Scientist: The target is a type II toxin-antitoxin system PemK/MazF family toxin from Cetobacterium sp.

Target sequence: MPMLKGEVWLAEFPFEEDPNQSKIRPVVILDNGNLEHLKVLSVKITSKFARDEYDVPLLYWQQAKLRFPSIARTSKFMYLPKSVFKYRLGDLHDDDMKLLETKFMEFIMNSNK

Starting binder: DSELEEELFSLALEVAQLMEEYIEARRLSGNSTEAKNLKKLIKKKLKRLRSLSKEYEKEKKEEEKQ

The two are predicted to dock like this:
Amino acid sequence: MPMLKGEVWLAEFPFEEDPNQSKIRPVVILDNGNLEHLKVLSVKITSKFARDEYDVPLLYWQQAKLRFPSIARTSKFMYLPKSVFKYRLGDLHDDDMKLLETKFMEFIMNSNK
Amino acid sequence: DSELEEELFSLALEVAQLMEEYIEARRLSGNSTEAKNLKKLIKKKLKRLRSLSKEYEKEKKEEEKQ
Repeated sequence: MPMLKGEVWLAEFPFEEDPNQSKIRPVVILDNGNLEHLKVLSVKITSKFARDEYDVPLLYWQQAKLRFPSIARTSKFMYLPKSVFKYRLGDLHDDDMKLLETKFMEFIMNSNK
Repeated sequence: DSELEEELFSLALEVAQLMEEYIEARRLSGNSTEAKNLKKLIKKKLKRLRSLSKEYEKEKKEEEKQ
């Protein structure tokens, strides 16, 4: 089952407050190059308001088959096992994907941890 | 997309992967030799990433002048 960069999926994503619990939510794939761990680098998508400068508004959310105007929360990237990906919705528009990649790089560069 | 943009993204992905490995090493064995080596490698890669970012900004500014 190929899961490619830019694809938008419904997947189980852990809660911030209680990582032992999870919820089905949309995510976008940033990278599928880690074959050794069978994991996919993903970013959480939410219809809630942006919290910080690393939240990316998805201008073309309808083309990605999302139900609501949404943001990608770059600070909530996670390596998720392929088994938690449940249903493919579509693909992120190239412009949205490019901004997401830029914000990801900025987040990593500004990390002190 | 320029070659430099691709290199920046690839390096950021590499750093993110090393950060995950560091977190796992800390969870398994605390501040082990493996964890310390991963932290040093992350620091080196971040220095490289920041350097490339400066080069990218210079290239972008030069393109805006044209």

Colleague: Every structure here, and every gain, loss or unchanged result, is computed rather than measured.

Scientist: What does Q17G/L49W do? On the binder's first helix, Gln17 hydrogen-bonds to target Asn34 and Tyr79; on its second, Leu49 touches target Met109.

Colleague: That variant is a poorer predicted binder. Gly17 keeps only a backbone hydrogen bond to Tyr79. Trp49 adds target Met105, but binder Arg50 and Ser53 lose Met109, so the bulky ring may displace the second helix.

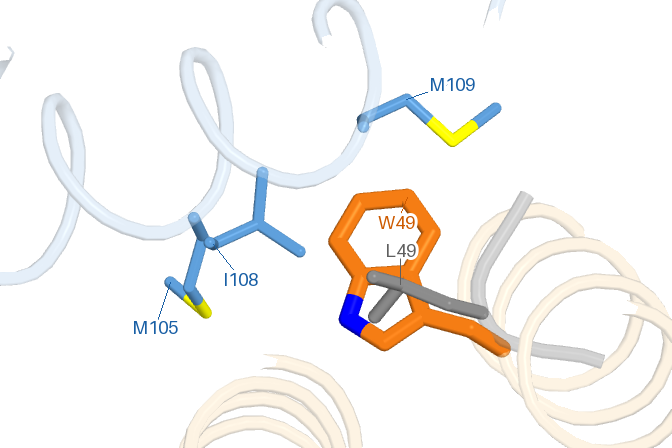
L49W beside target Met105, Ile108 and Met109, with the old side chain gray, the new one orange and the target's residues blue. Throughout, dashed lines are the polar contacts of just the one model drawn; the text goes by what most predictions agree on, which may be fewer bonds.

Scientist: And L13I/R50L? Binder Leu13 lies against target Asp31 and Phe104, while Arg50 hydrogen-bonds to the target backbone at Met109 and Ser111.

Colleague: A predicted loss. Ile13 keeps the same partners, whereas Leu50 merely touches Met109. Leucine's side chain cannot donate hydrogen bonds, making it the likelier cause.

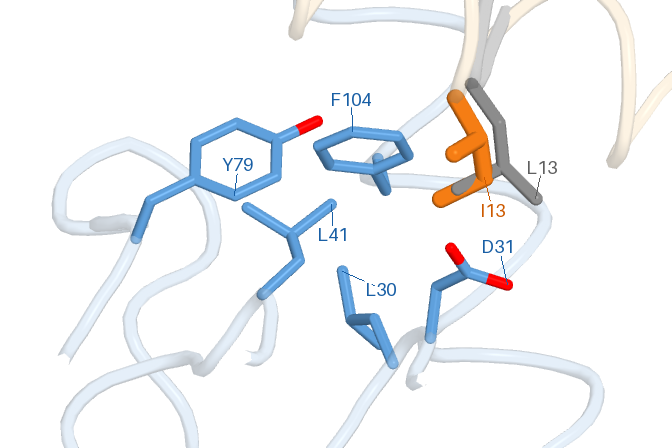
L13I with target Asp31, Leu41, Tyr79 and Phe104.

Scientist: What about F9M/A12T? Binder Phe9 covers target Glu101, Phe104 and Met105, and Ala12 meets Phe104, Met105 and Ile108.

Colleague: The pair is predicted to be advantageous and becomes the incumbent. Met9 retains Glu101, Thr12 keeps alanine's partners, and binder Leu8 now reaches Met105. Threonine may fill the space more snugly, but other contacts disappear, so the gain has no clear explanation.

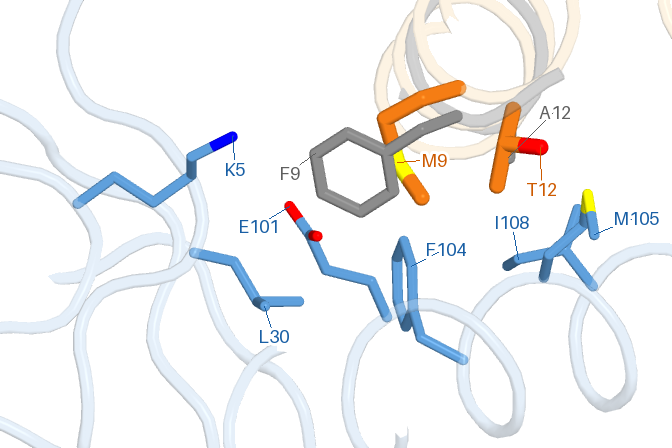
F9M/A12T with target Glu101, Phe104, Met105 and Ile108.

Scientist: How does S2K/V15I/E55D fare? Of these binder residues, only Val15 has a steady target partner, Ile108.

Colleague: It gives a large predicted loss. The pose shifts, and none of the new residues holds a steady contact. Isoleucine's extra carbon may crowd a close fit, though aspartate could also weaken the second helix.

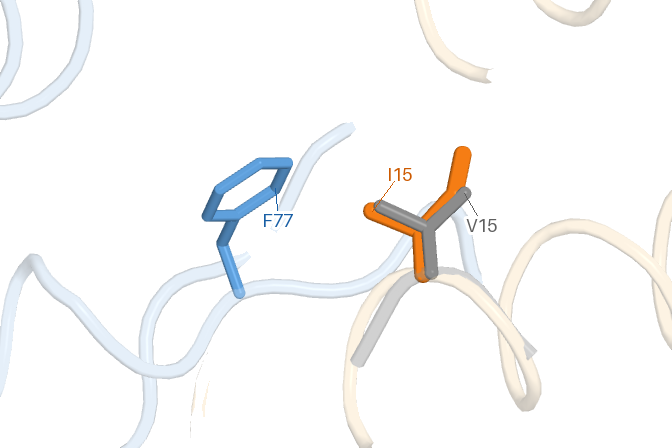
V15I near target Phe77, with the old binder laid onto the new pose.

Scientist: Take L8D/K43R/L49F. Binder Leu8 rests on target Met105 and Leu49 on Met109; Lys43 has no regular partner.

Colleague: This is a much poorer predicted binder, with no reliable placement on the target. A carboxylate beside greasy Met105 is probably costly, and Phe49 may fit badly too.

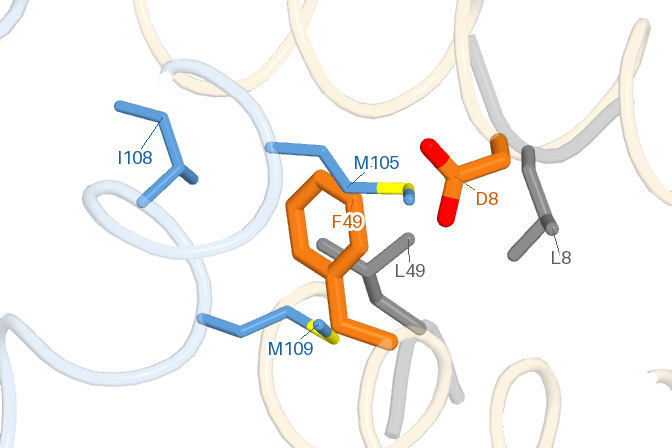
L8D/L49F near target Met105, Ile108 and Met109, with the variant laid onto the earlier pose.

Scientist: And V15N/R50L, replacing the binder's valine on target Ile108 and its arginine bonded to the backbone of target Met109?

Colleague: It is predicted to be very damaging. The binder docks differently, with Asn15 hydrogen-bonding to target Tyr79 and Leu50 against target Phe104 and Met105. Giving up both a hydrophobic contact and a backbone anchor plausibly undoes the original arrangement.

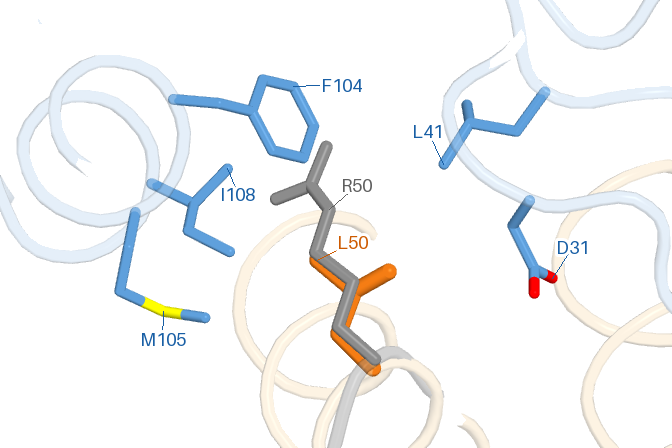
R50L near target Phe104, Met105 and Ile108, with the old binder laid onto the new pose.

Scientist: What of L13I/E20I/I23S? Binder Leu13 now touches target Asp31, Glu20 leans on target Tyr79, and Ile23 makes no lasting contact.

Colleague: A predicted gain, and it takes over as incumbent. Ile13 adds target Leu41, Ile20 spans target Phe77 and Tyr79, and Ser23 stays clear. Binder Ala16 also regains Phe77. Hydrocarbon probably suits these aromatic strand residues better than a charge does, although no substitution is isolated.

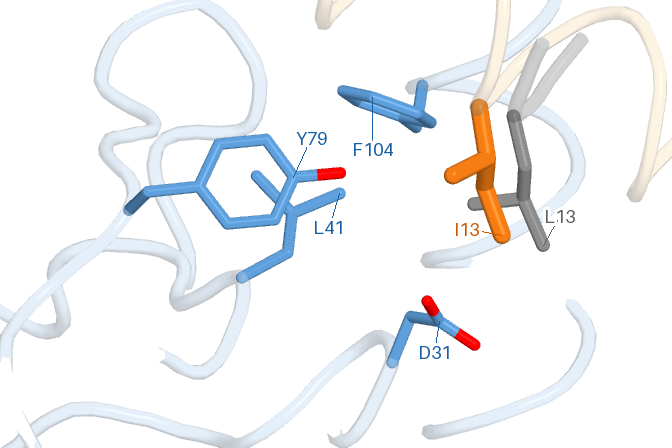
L13I with target Asp31, Leu41, Tyr79 and Phe104.

Scientist: Consider I13A/L46F. Binder Ile13 sits on target Asp31 and Leu41, and Leu46 on target Ile108.

Colleague: The predicted loss is large, and no dependable pose emerges. Alanine may leave a hollow over the strands, while phenylalanine may overfill the space by Ile108.

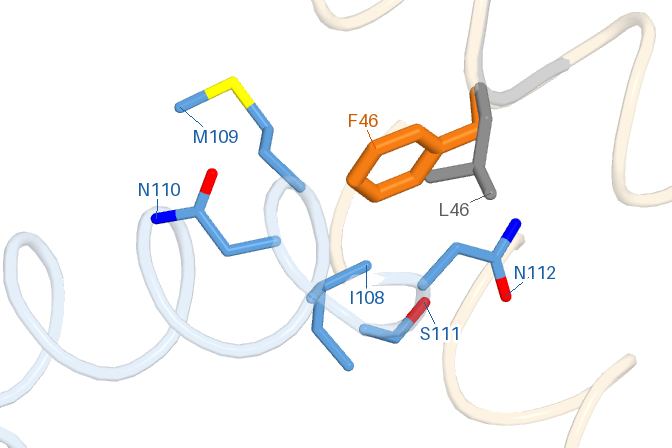
L46F near target Ile108, Met109 and Asn112, with the variant laid onto the earlier pose.

Scientist: What happens with T12E/V15R? Binder Thr12 nestles among target Phe104, Met105 and Ile108, and Val15 also touches Ile108.

Colleague: It is a far poorer predicted binder, whose position is uncertain. Both substitutions put charges against the hydrophobic face of the target's helix, where shedding their water would probably be expensive.

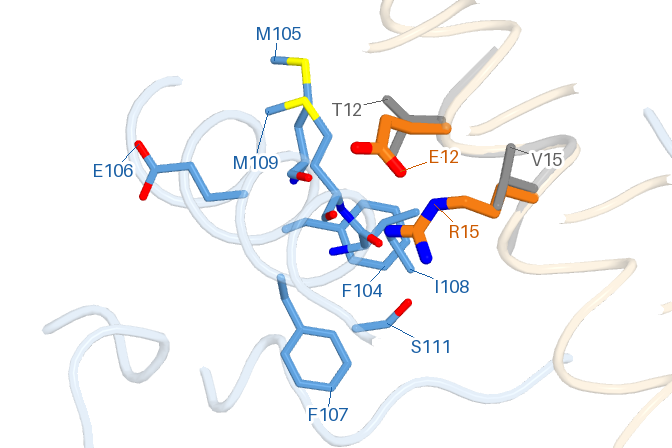
T12E/V15R near target Phe104, Met105 and Ile108, with the variant laid onto the earlier pose.

Scientist: And A16H/Q17E/L49K? Binder Ala16 contacts target Phe77, Phe104 and Ile108, Gln17 contacts Tyr79, and Leu49 contacts Met109.

Colleague: That is predicted to be damaging. In a different pose, His16 meets target His37 and Tyr79, while Glu17 and Lys49 find no steady partners. Histidine likely outgrows alanine's niche, and lysine is a poor match for methionine.

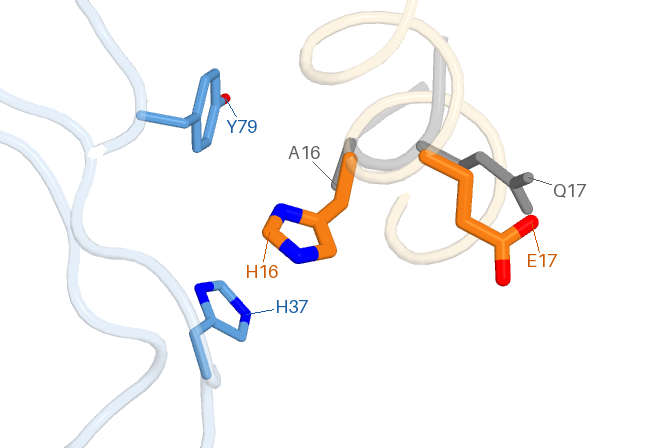
A16H/Q17E near target His37 and Tyr79, with the old binder laid onto the new pose.

Scientist: How about T12M/V15F, at the binder's threonine on target Phe104, Met105 and Ile108 and its valine on Ile108?

Colleague: A large predicted loss, without a trustworthy pose. Both replacements are hydrophobic, so size is the likelier problem, perhaps especially the ring at position 15.

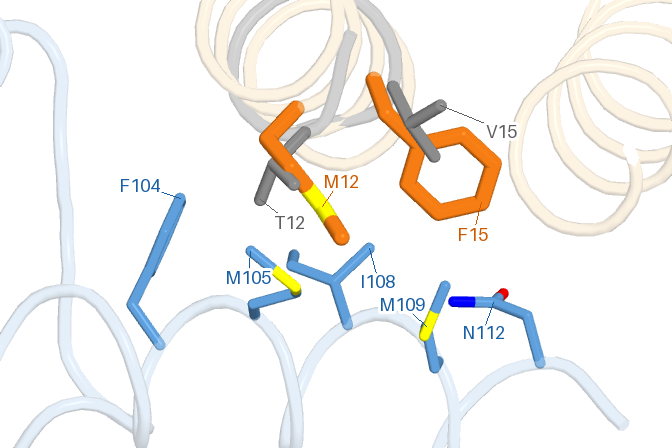
T12M/V15F with target Phe104, Met105, Ile108 and Met109.

Scientist: What about I13V/A16R/Q17G? Binder Ile13 touches target Asp31 and Leu41, Ala16 sits among Phe77, Phe104 and Ile108, and Gln17 lies on Tyr79.

Colleague: The variant is predicted to be severely damaging, and its docking is unresolved. Arginine probably cannot fit where alanine does, while valine and glycine offer the strands less surface.

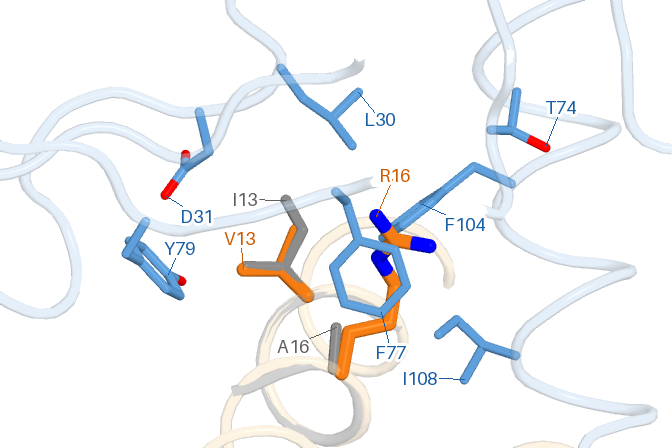
A16R/I13V near target Asp31, Phe77, Phe104 and Ile108, with the variant laid onto the earlier pose.

Scientist: And L8I/I13Q, changing the binder's leucine on target Met105 and its isoleucine on target Asp31 and Leu41?

Colleague: It is a much poorer predicted binder, again with no convincing placement. A polar amide may sit badly against Leu41, though the altered branching at position 8 could contribute.

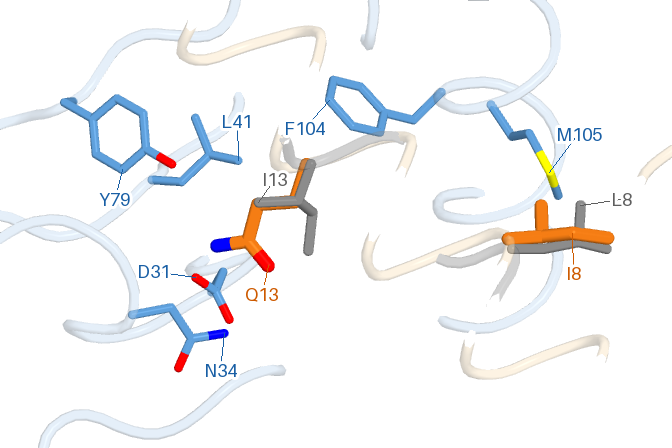
I13Q/L8I near target Asp31, Leu41 and Met105, with the variant laid onto the earlier pose.

Scientist: Take M9Y/T12M/M19L. Binder Met9 touches target Glu101 and Phe104, Thr12 touches Phe104, Met105 and Ile108, and Met19 touches Ile108 and Ser111.

Colleague: These are predicted to be tolerated, with about no net change, so the incumbent stays. Tyr9 contacts target Lys5 and Glu101 and hydrogen-bonds to the backbone of target Leu30, but Met12 and Leu19 both lose Ile108. The effects may cancel. Since Met12 is accommodated here, suspicion for T12M/V15F falls more on Phe15.

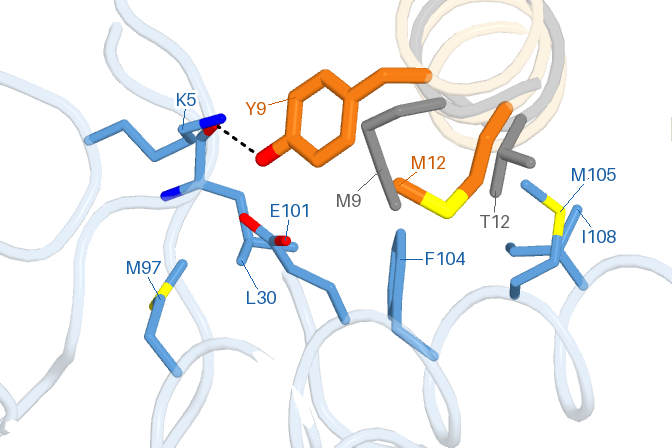
T12M/M9Y with target Lys5, Leu30, Glu101, Phe104 and Met105.

Scientist: What does Q17Y/S53H do? Binder Gln17 rests on target Tyr79, and Ser53 on target Met109.

Colleague: It yields a better predicted binder, the new incumbent. Tyr17 lies against target Asp31, Leu41 and Tyr79, hydrogen-bonding to Asp31 and the backbone of target Gly33. His53 bridges target Met105 and Met109. A ring tipped with a hydroxyl seems suited to that partly polar strand surface, though either substitution could supply the gain.

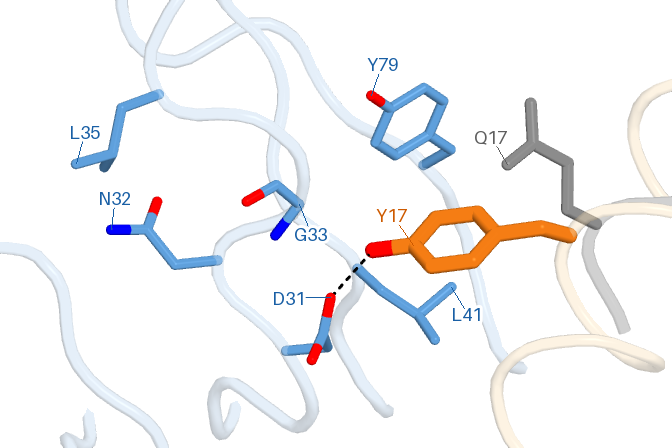
Q17Y with target Asp31, Gly33, Leu41 and Tyr79.

Scientist: And S2K/N31D/K61A? None of these binder residues has a steady target contact.

Colleague: The predicted effect is about neutral, and the incumbent is unchanged. The replacements also stay off the target, which probably explains it. That makes Lys2 an unlikely cause of the loss with S2K/V15I/E55D.

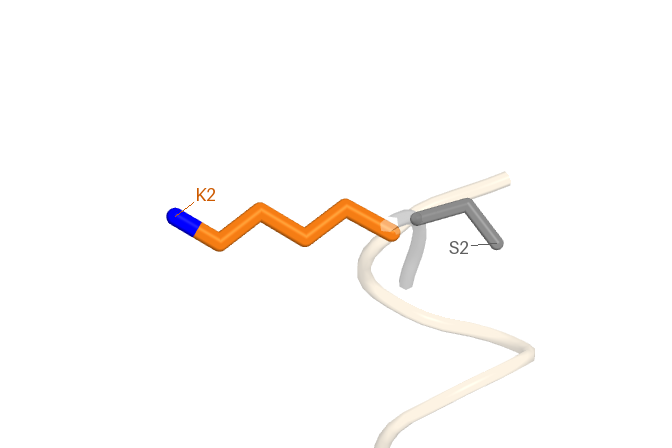
S2K, with no target residue close enough to be drawn.

Scientist: Which design is best overall?

Colleague: The one carrying F9M/A12T/L13I/Q17Y/E20I/I23S/S53H. It is a far better predicted binder than the start, with a confidently modelled interface.

Final binder: DSELEEELMSLTIEVAYLMIEYSEARRLSGNSTEAKNLKKLIKKKLKRLRSLHKEYEKEKKEEEKQ

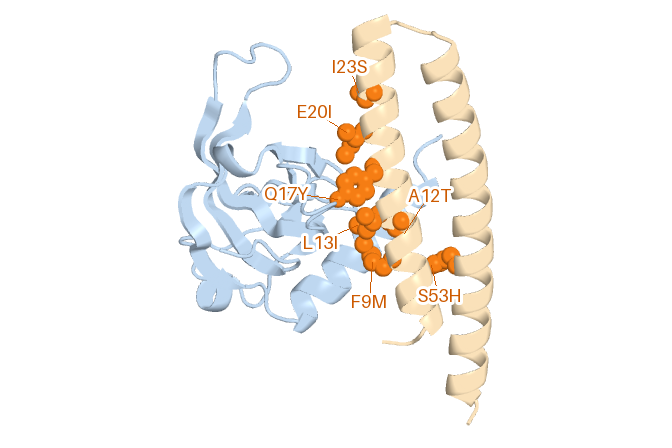
The whole final complex, with the target pale blue, the binder pale orange and the side chains that differ from the start as orange spheres.

Scientist: So what does this target want from a binder?

Colleague: The predictions favor mostly hydrophobic cover for its helix at Phe104, Met105, Ile108 and Met109. The binder supplies Leu8, Met9, Thr12, Val15, Ala16 and Met19 from one helix, and Leu46, Leu49 and His53 from the other. Positions 15 and 16 appear to need compact residues, while 9 and 12 allow some latitude.

Over the target's strands, they favor isoleucine at binder position 13 against Leu41, isoleucine at 20 against Phe77 and Tyr79, and tyrosine at 17, bonding to Asp31 and Gly33. Binder Arg50 is worth keeping for its hydrogen bond to the target backbone at Met109.

They disfavor charges at binder positions 8, 12, 15, 16 and 49, rings at 15, 16, 46 and 49, smaller or polar residues at 13, and glycine at 17. Because the substitutions always come in groups, each single-position preference remains an inference.